Shaping an antibody Fv against a bacterial carrier domain-containing protein

The target was a bacterial carrier domain-containing protein with this sequence: MKIKLLDAIREIRPDLEFDGSVDFALHGVLDSLDIVLLVDEIEATLGIEIEVSQINPDVFSSFVTLLAYLNESSQR

The starting binder was an antibody Fv: VH: EVQLVESGGGLVQPGGSLRLSCAASGFTLNSRRMTWVRQAPGKGLEWVSVILALDVTNYADSVKGRFTISRHNSKNTLFLQMNSLRAEDTAVYYCARRPKGSRGLVWGQGTTVTVSS VL: DIQMTQSPSSLSASVGDRVTITCRASQSIGRGLNWYQQKPGKAPKLLIFAASSLQTGAPSRFSGSGSGTDFTLTISSLQPEDFATYYCQQDDPYGRYTFGQGTKLEIK

A model of the two together, with the target as the first chain:
Amino acid sequence: MKIKLLDAIREIRPDLEFDGSVDFALHGVLDSLDIVLLVDEIEATLGIEIEVSQINPDVFSSFVTLLAYLNESSQR
Amino acid sequence: EVQLVESGGGLVQPGGSLRLSCAASGFTLNSRRMTWVRQAPGKGLEWVSVILALDVTNYADSVKGRFTISRHNSKNTLFLQMNSLRAEDTAVYYCARRPKGSRGLVWGQGTTVTVSS
Amino acid sequence: DIQMTQSPSSLSASVGDRVTITCRASQSIGRGLNWYQQKPGKAPKLLIFAASSLQTGAPSRFSGSGSGTDFTLTISSLQPEDFATYYCQQDDPYGRYTFGQGTKLEIK
């Protein structure tokens, strides 16, 4: 999951540099259009649909918060 | 089973309007990317419009300002409102979606729009 | 906008032939390239996505290759049901897709 999420973020923002740090901020780094595109990329590459109510600043706060949400969603 | 069924096509005079519908079943539209593509008789495929998450939209230059893509999630239906129709808008109109885990498009069977005096 | 150019625009081939169709993008699109088959009066059908991934239910005789600007669809042994028009499509992150002009594959 982690590597696939990093790849999805890189597809949307290839200018961002990250190399497997434990966590990094998404809020204030990704703008609203980036989030829209990332939601689509996650569905296309990971097969996970994000509920409209979960497209919010809490879920998309950081890499770890998003990864945790996706891991929980994939288990159900 | 996932299905997309287009409707609302027909014969209309130049300057007229039509609203196309695309009924989805077997999945929910939710925030999914949804697309309209058209094909004029004997011609290739032409992208028309897309609606993204949070209802962010894009349009081909040839239809911008005349066509409006929208969706109604409670009806699980995608729409294309077409105004100020021209002869060059004559085509089969397809709606399409991305299947899970795929970047490609899966298409409905299309609905035919004919713009003629 | 990214322009997609297919070649050839048409070709004739016999059952059993190996067929190759090419698609070129006006700028690099990575591996964001899809292939569709369309028969007369029918909707396009997805064959290949992400340049080389075979769509579920598509025959294994279809394969895709390439990245960047140059892409190829190959049919390893042509079957009677493969006579159709083939389109490439760039997969834009913003959903502003462009299609190649199509390649009509006819029986010789």

Any gain, loss or preservation of binding was computed rather than measured, as was every structure. Numbering runs sequentially along each chain, not by an antibody scheme. Binder residues are marked VH or VL, and unmarked residues belong to the target.

The site centred on a helix bearing hydrophobic Leu33, Val36, Leu37 and Val39, followed by acidic Asp40, Glu41 and Glu43. The next loop supplied Glu49, Ile50, Glu51, Val52 and Ile55, and another helix supplied Glu11 and Ile12. In the starting model, CDR-H2 and CDR-L3 covered the hydrophobic stretch, while arginines from CDR-H1 and CDR-H3 paired with carboxylates. Each mutant was built on the running best, initially the starting design, and compared with it.

Predicted binding by the mutant carrying VH N58F and VL Y94K surpassed that of the starting design. VH Asn58 in CDR-H2 had lacked a stable partner, whereas phenylalanine rested against Leu33. In CDR-L3, VL Tyr94 had covered Leu33 and Leu37, and lysine kept only Leu37. Elsewhere, VH Arg103 gained a salt bridge to Glu11, and VH Gly101 a backbone hydrogen bond to Ala44. Either the new hydrophobic contact or the added positive charge could have helped. Both replacements were carried forward.

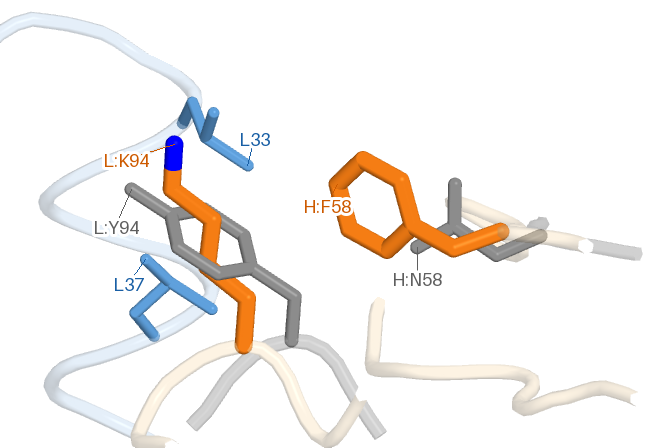
VH N58F and VL Y94K are shown with Leu33 and Leu37, with old side chains gray, new ones orange and target residues blue. Here and below, any dashes link polar atoms that lie close in one sampled model; the text counts only contacts that most of the models share.

VH R33I was predicted to weaken binding severely. VH Arg33 in CDR-H1 had lain against Asp40 and formed a salt bridge with it. With isoleucine, the complex could not be modelled reliably. A branched hydrocarbon cannot pair with a carboxylate, so losing that pairing was the likely cause.

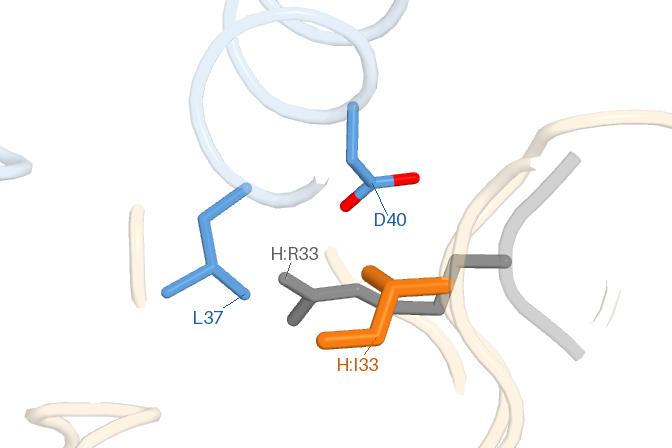
VH R33I is shown with Leu37 and Asp40.

The bottom line on VH L52E with VH V56W was much poorer predicted binding. Both original CDR-H2 side chains had contacted Val36, and the mutant gave no trustworthy binding geometry. Glutamate plausibly suited neither that nonpolar spot nor the acidic surroundings, and tryptophan may have been too large, but their effects could not be separated.

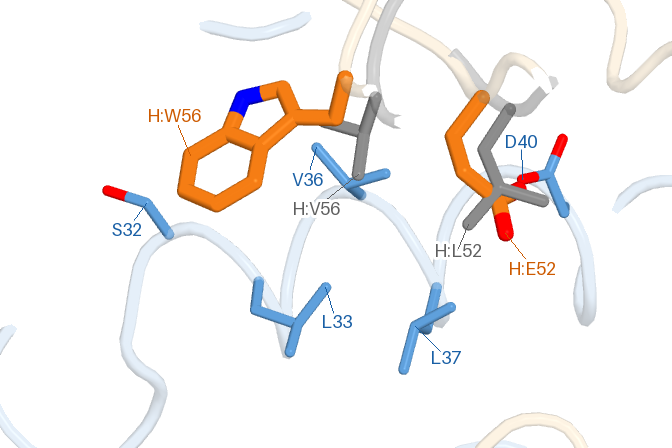
VH L52E and VH V56W appear with Leu33, Val36 and Asp40.

Under VH S31N and VL G30R, computed affinity for the target went up sharply. VH Ser31 in CDR-H1 had only grazed Ile50 and Val52. The longer asparagine hydrogen-bonded to the Ile50 backbone and leaned on Val52. In CDR-L1, arginine replaced an unengaged glycine and paired with Glu11, which VH Arg103 released. VH Arg32 also gained a bond to the Ile50 backbone, while VH Ala53 met Val39 and VH Leu54 met Val52. Either replacement could have contributed, and both were kept.

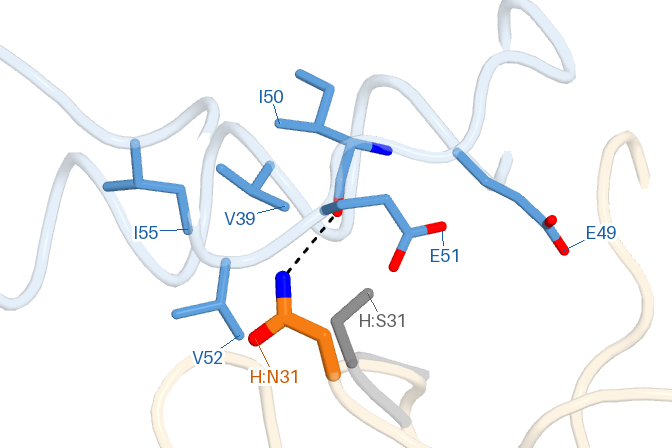
VH S31N is shown with Ile50 and Val52.

According to the structural model, VL P93G increased binding to the target. The CDR-L3 proline had brushed Glu11, Ile12, Leu37 and Asp40, and glycine merely skimmed Leu37. Salt bridges appeared elsewhere, joining VH Arg32 to Glu51, VH Arg98 to Glu43 and VL Arg31 to Glu11, although VH Ala53 eased away from Val36 and VL Lys94 from Leu37. Removing the rigid proline may have let the charged groups settle better. This mutant became the running best.

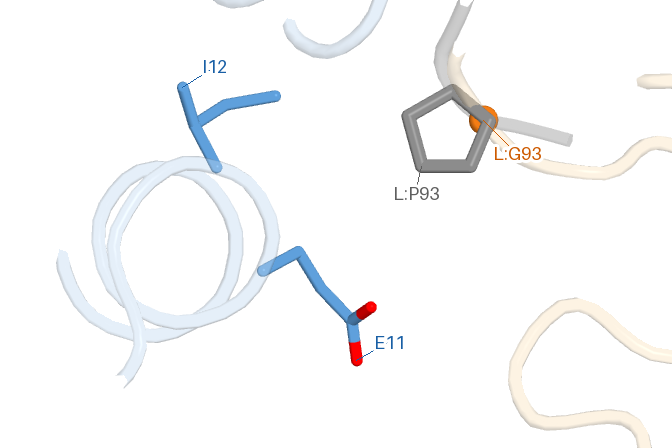
VL P93G is drawn with Glu11 and Ile12.

Predicted binding by the VL G93M mutant resembled that of the running best. Unlike glycine, methionine reached Glu11 and Ile12, but VL Arg31 lost its salt bridge to Glu11, perhaps an even trade. Tolerance of this larger residue suggested that the preceding gain owed more to removing proline than to making room. Glycine stayed.

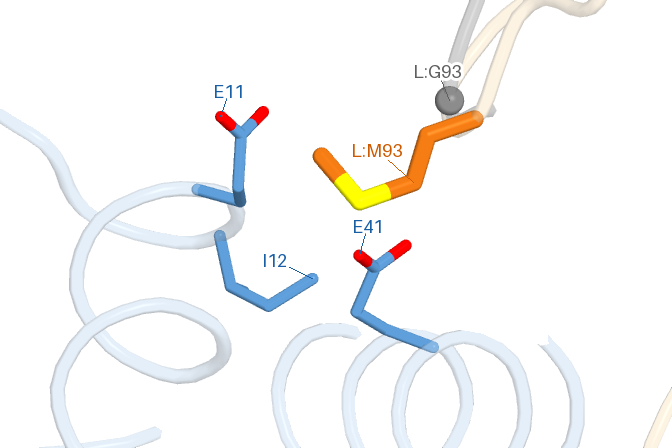
VL G93M is shown with Glu11, Ile12 and Glu41.

Together, VH K100P and VH R103K had no appreciable effect on predicted binding. In CDR-H3, proline preserved the contacts of VH Lys100 with Gly47 and Glu49. VH Lys103 only brushed Glu41 and Thr45, giving up the arginine's salt bridge to Glu41, and VH Arg98 lost its bridge to Glu43. Those pairings thus seemed dispensable here, but neither replacement was adopted.

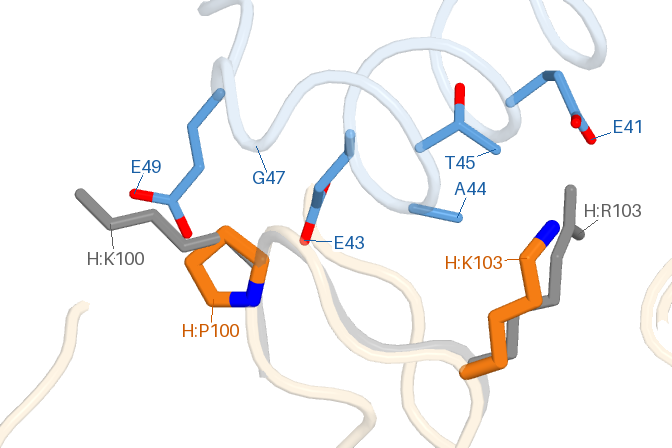
VH K100P and VH R103K appear with Glu41, Thr45, Gly47 and Glu49.

For VH R32Y with VH L54P, the bottom line was far poorer modelled binding. VH Arg32 had engaged Glu43, Glu49, Glu51 and the Ile50 backbone, whereas tyrosine held only Glu49, through a hydrogen bond and packing. Proline largely gave up the hold of VH Leu54 on Val36, Val52 and Ile55. VH Asn31 and VH Ala53 lost their contacts too, and VL Asp91 came near the like-charged Asp40. Both charge pairing and hydrophobic fit appeared to suffer, so neither replacement could be blamed alone.

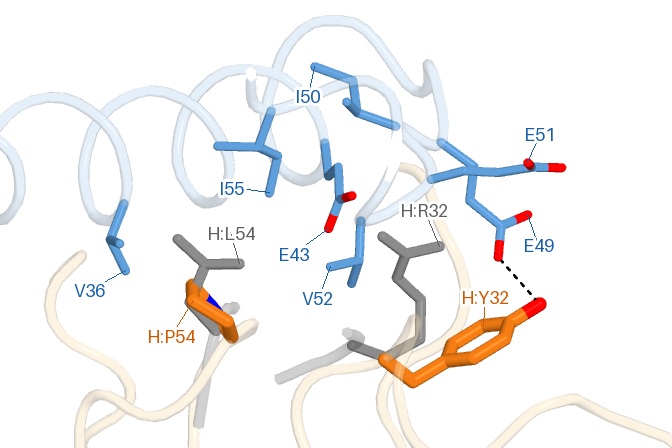
VH R32Y and VH L54P are shown with Val36, Glu43, Glu49 and Val52.

Under VH V56Y, expected affinity went down. Tyrosine kept the valine's contact with Val36 and added Leu33, which VH Phe58 also met. However, VH Ala53 left Val39, VH Leu54 left Val52 and VH Arg32 lost Glu51. The larger ring probably shifted CDR-H2, gaining local contact at its neighbours' expense.

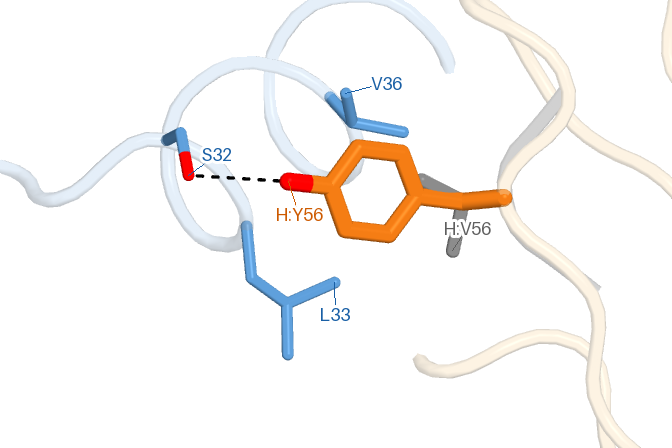
VH V56Y is drawn with Ser32, Leu33 and Val36.

According to the model, VH G101E with VL R31K greatly decreased binding. VH Gly101 in CDR-H3 had bonded backbone to backbone with Glu43, while glutamate made only glancing contact there. VL Arg31 in CDR-L1 had bridged Glu11 and Glu41, but lysine found no lasting partner. VH Arg98 gained Glu41 and VH Arg33 settled against Asp40, yet CDR-H1 lost its bonds to Ile50 and Glu51. Charge repulsion and lysine's shorter reach were both plausible causes.

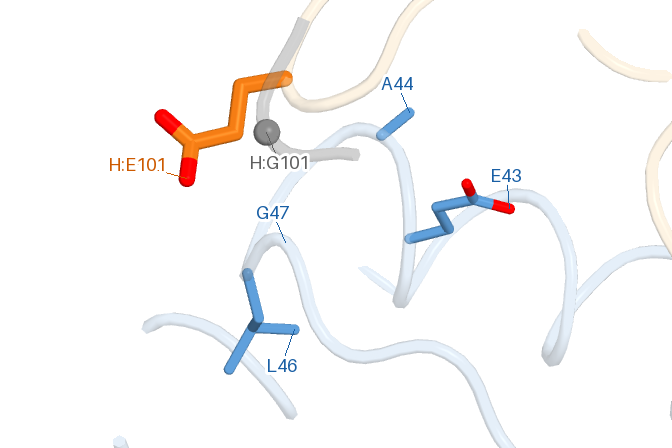
VH G101E is shown with Glu43, Ala44 and Gly47.

Predicted binding by the mutant carrying VH N31G and VH A53R trailed far behind that of the running best. Glycine gave up the asparagine's contacts with Ile50 and Val52. Where VH Ala53 had touched Val39, arginine instead engaged Glu43 and the Ile50 backbone. VH Arg32 lost those same partners, along with Glu51, so the new arginine seemed to compete with an existing one.

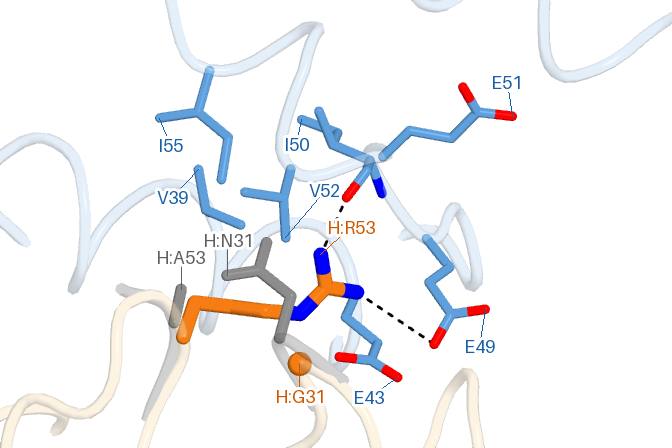
VH N31G and VH A53R appear with Val39, Glu43, Ile50 and Val52.

VH K100R with VL K94Y weakened computed binding. Arginine retained the lysine's contacts with Gly47 and Glu49 and added a salt bridge to Glu49, while the restored tyrosine firmed up a faint contact with Leu37. Against this, VH Arg32 lost Ile50 and Glu51, and VH Leu54 lost Val52. These indirect losses apparently outweighed the local gains.

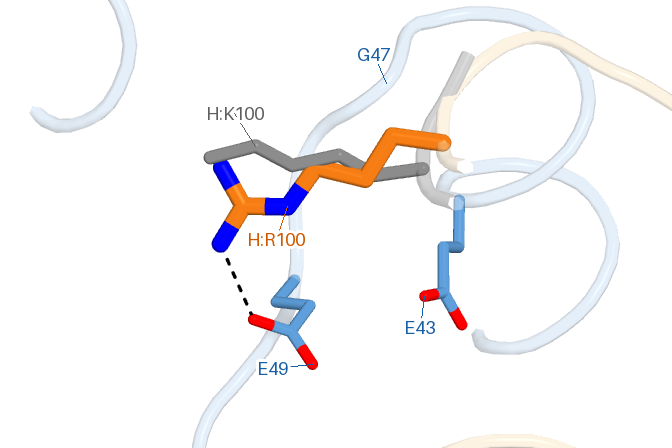
VH K100R is drawn with Glu43, Gly47 and Glu49.

The bottom line on VH V56A with VH R98D was a large loss of predicted binding. Alanine still touched Val36, as valine had. VH Arg98 in CDR-H3 had bridged Asp40 and Glu43, bonded to the Asp40 backbone and rested on Ala44, and aspartate did none of this. The CDR-L1 arginines picked up contacts with Asp40 and Glu41, but VH Arg32 lost Glu43, Ile50 and Glu51. Charge reversal was the likelier cause, though it was not tested alone.

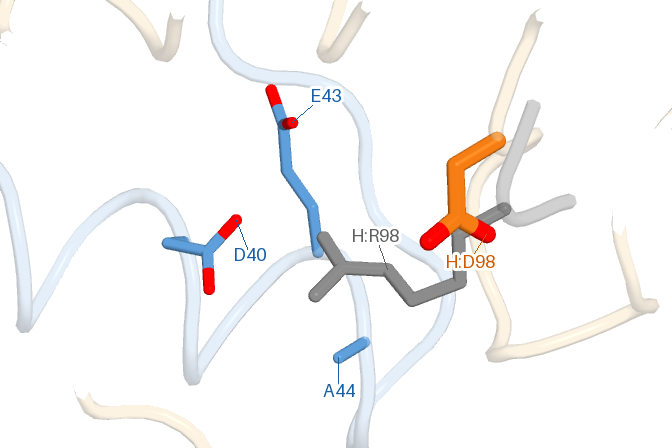
VH R98D is shown with Asp40, Glu43 and Ala44.

Under VH L54I and VH R98L, predicted affinity fell steeply. No dependable arrangement of the complex emerged, so the new contacts were unknown. Leucine could not reproduce the salt bridges of VH Arg98 to Asp40 and Glu43, and isoleucine may have fitted Val36, Val52 and Ile55 less well than VH Leu54 had.

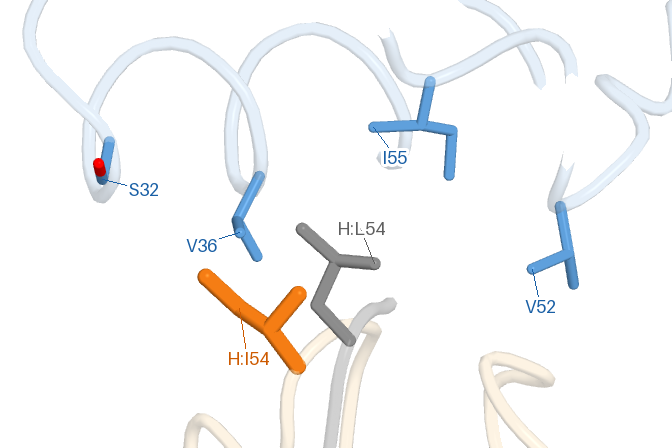
VH L54I appears with Ser32, Val36, Val52 and Ile55.

The structural model indicated that VH A53Y decreased binding. Alanine had contacted only Val39. Tyrosine added Val52 and Ile55 and hydrogen-bonded to the backbone of Glu51 and Val52. Meanwhile, VH Asn31 and VH Arg32 lost their bonds to Ile50, and VH Arg32 its bridge to Glu51. The ring probably displaced CDR-H1 from the target loop.

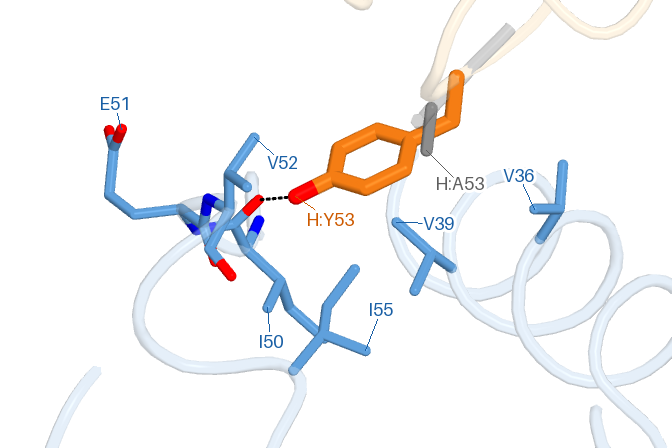
VH A53Y is shown with Val39, Glu51, Val52 and Ile55.

Computed binding by the mutant carrying VH N31S and VH L52I trailed that of the running best. Returning to serine removed the hydrogen bond to Ile50 and left only faint contacts with that loop. Isoleucine kept the leucine's contact with Val36 and added Asp40, and VH Phe58 met Leu37. However, VH Arg32 lost Ile50 and Glu51, and VH Leu54 lost Val52. This fitted a supporting role for VH Asn31 without isolating it.

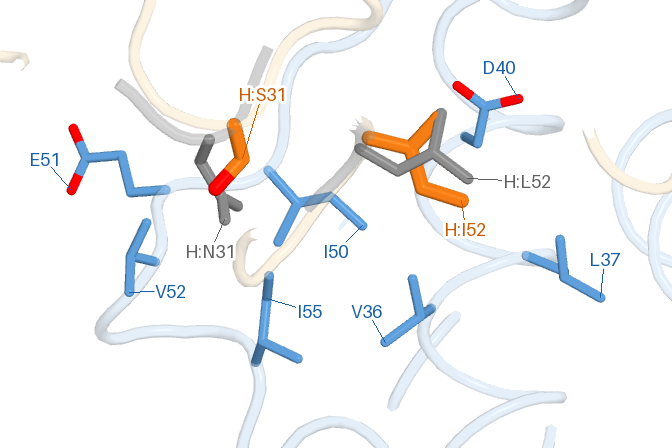
VH N31S and VH L52I are drawn with Val36, Asp40, Ile50 and Val52.

VH R103Y had essentially no effect on modelled binding. Tyrosine exchanged the salt bridge to Glu41 for a hydrogen bond and lay against Ala44 and Thr45, while VH Gly101 gained a backbone bond to Ala44. These contacts may have offset the lost charge. The running best kept its arginine.

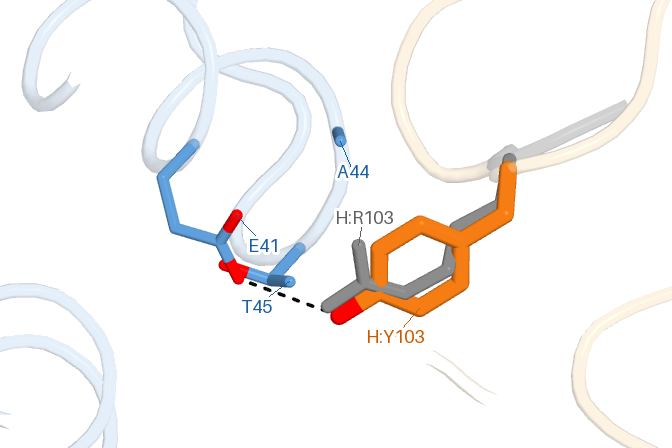
VH R103Y appears with Glu41, Ala44 and Thr45.

For VH L54I with VH S102L, the bottom line was much poorer predicted binding. Isoleucine retained Val36 but lost Val52 and Ile55, whereas VH Leu102 in CDR-H3 preserved the serine's backbone bond to Ala44. VH Arg32 lost Ile50 and Glu51, and VH Ala53 lost Val39. Isoleucine's branching closer to the backbone may have spoiled the fit, though added bulk in CDR-H3 could also have mattered.

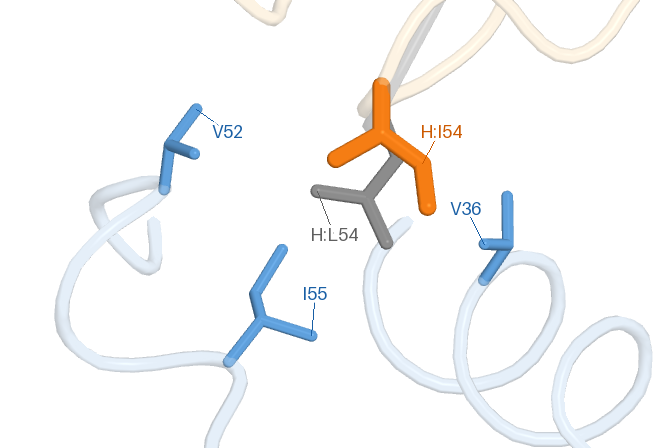
VH L54I is shown with Val36, Val52 and Ile55.

The best design overall carried VH S31N, VH N58F, VL G30R, VL P93G and VL Y94K. Its interface was modelled with confidence, and its predicted binding far exceeded that of the start. Its sequence was: VH: EVQLVESGGGLVQPGGSLRLSCAASGFTLNNRRMTWVRQAPGKGLEWVSVILALDVTFYADSVKGRFTISRHNSKNTLFLQMNSLRAEDTAVYYCARRPKGSRGLVWGQGTTVTVSS VL: DIQMTQSPSSLSASVGDRVTITCRASQSIRRGLNWYQQKPGKAPKLLIFAASSLQTGAPSRFSGSGSGTDFTLTISSLQPEDFATYYCQQDDGKGRYTFGQGTKLEIK

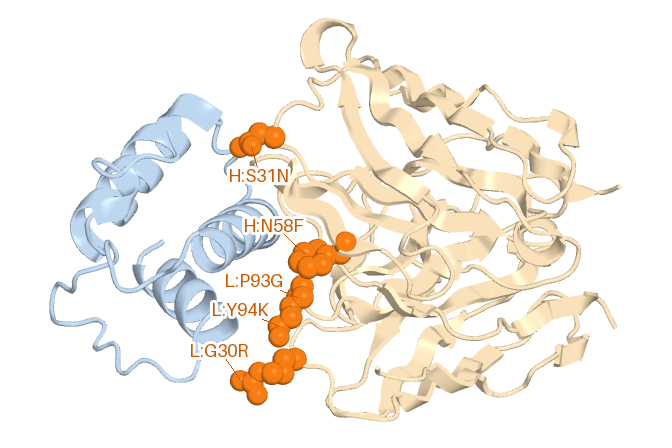
The whole final complex is shown with the target pale blue, the binder pale orange and side chains that differ from the start as orange spheres.

The predictions favored a binder that met this target's carboxylates with arginines: VH Arg32 at Glu43, Glu49 and Glu51, VH Arg33 and VH Arg98 at Asp40, and VL Arg30 and VL Arg31 at Glu11. Of these, only VH Arg33 was tested alone. For the hydrophobic patch around Val36, Val39, Val52 and Ile55, they favored modest aliphatic side chains, namely VH Leu52, VH Ala53, VH Leu54 and VH Val56. Hydrogen bonds to the target backbone completed the interface, from VH Asn31 and VH Arg32 to Ile50, VH Gly101 to Glu43 and VH Ser102 to Ala44.

VH positions 100 and 103 tolerated some variation, and VL position 93 accepted glycine or methionine in place of proline. The predictions disfavored tyrosine at VH 53 or VH 56, and mutants that brought acidic residues to the interface or removed the central arginines. Above all, they disfavored new contacts that came at the cost of the hold of CDR-H1 on Ile50 and Glu51.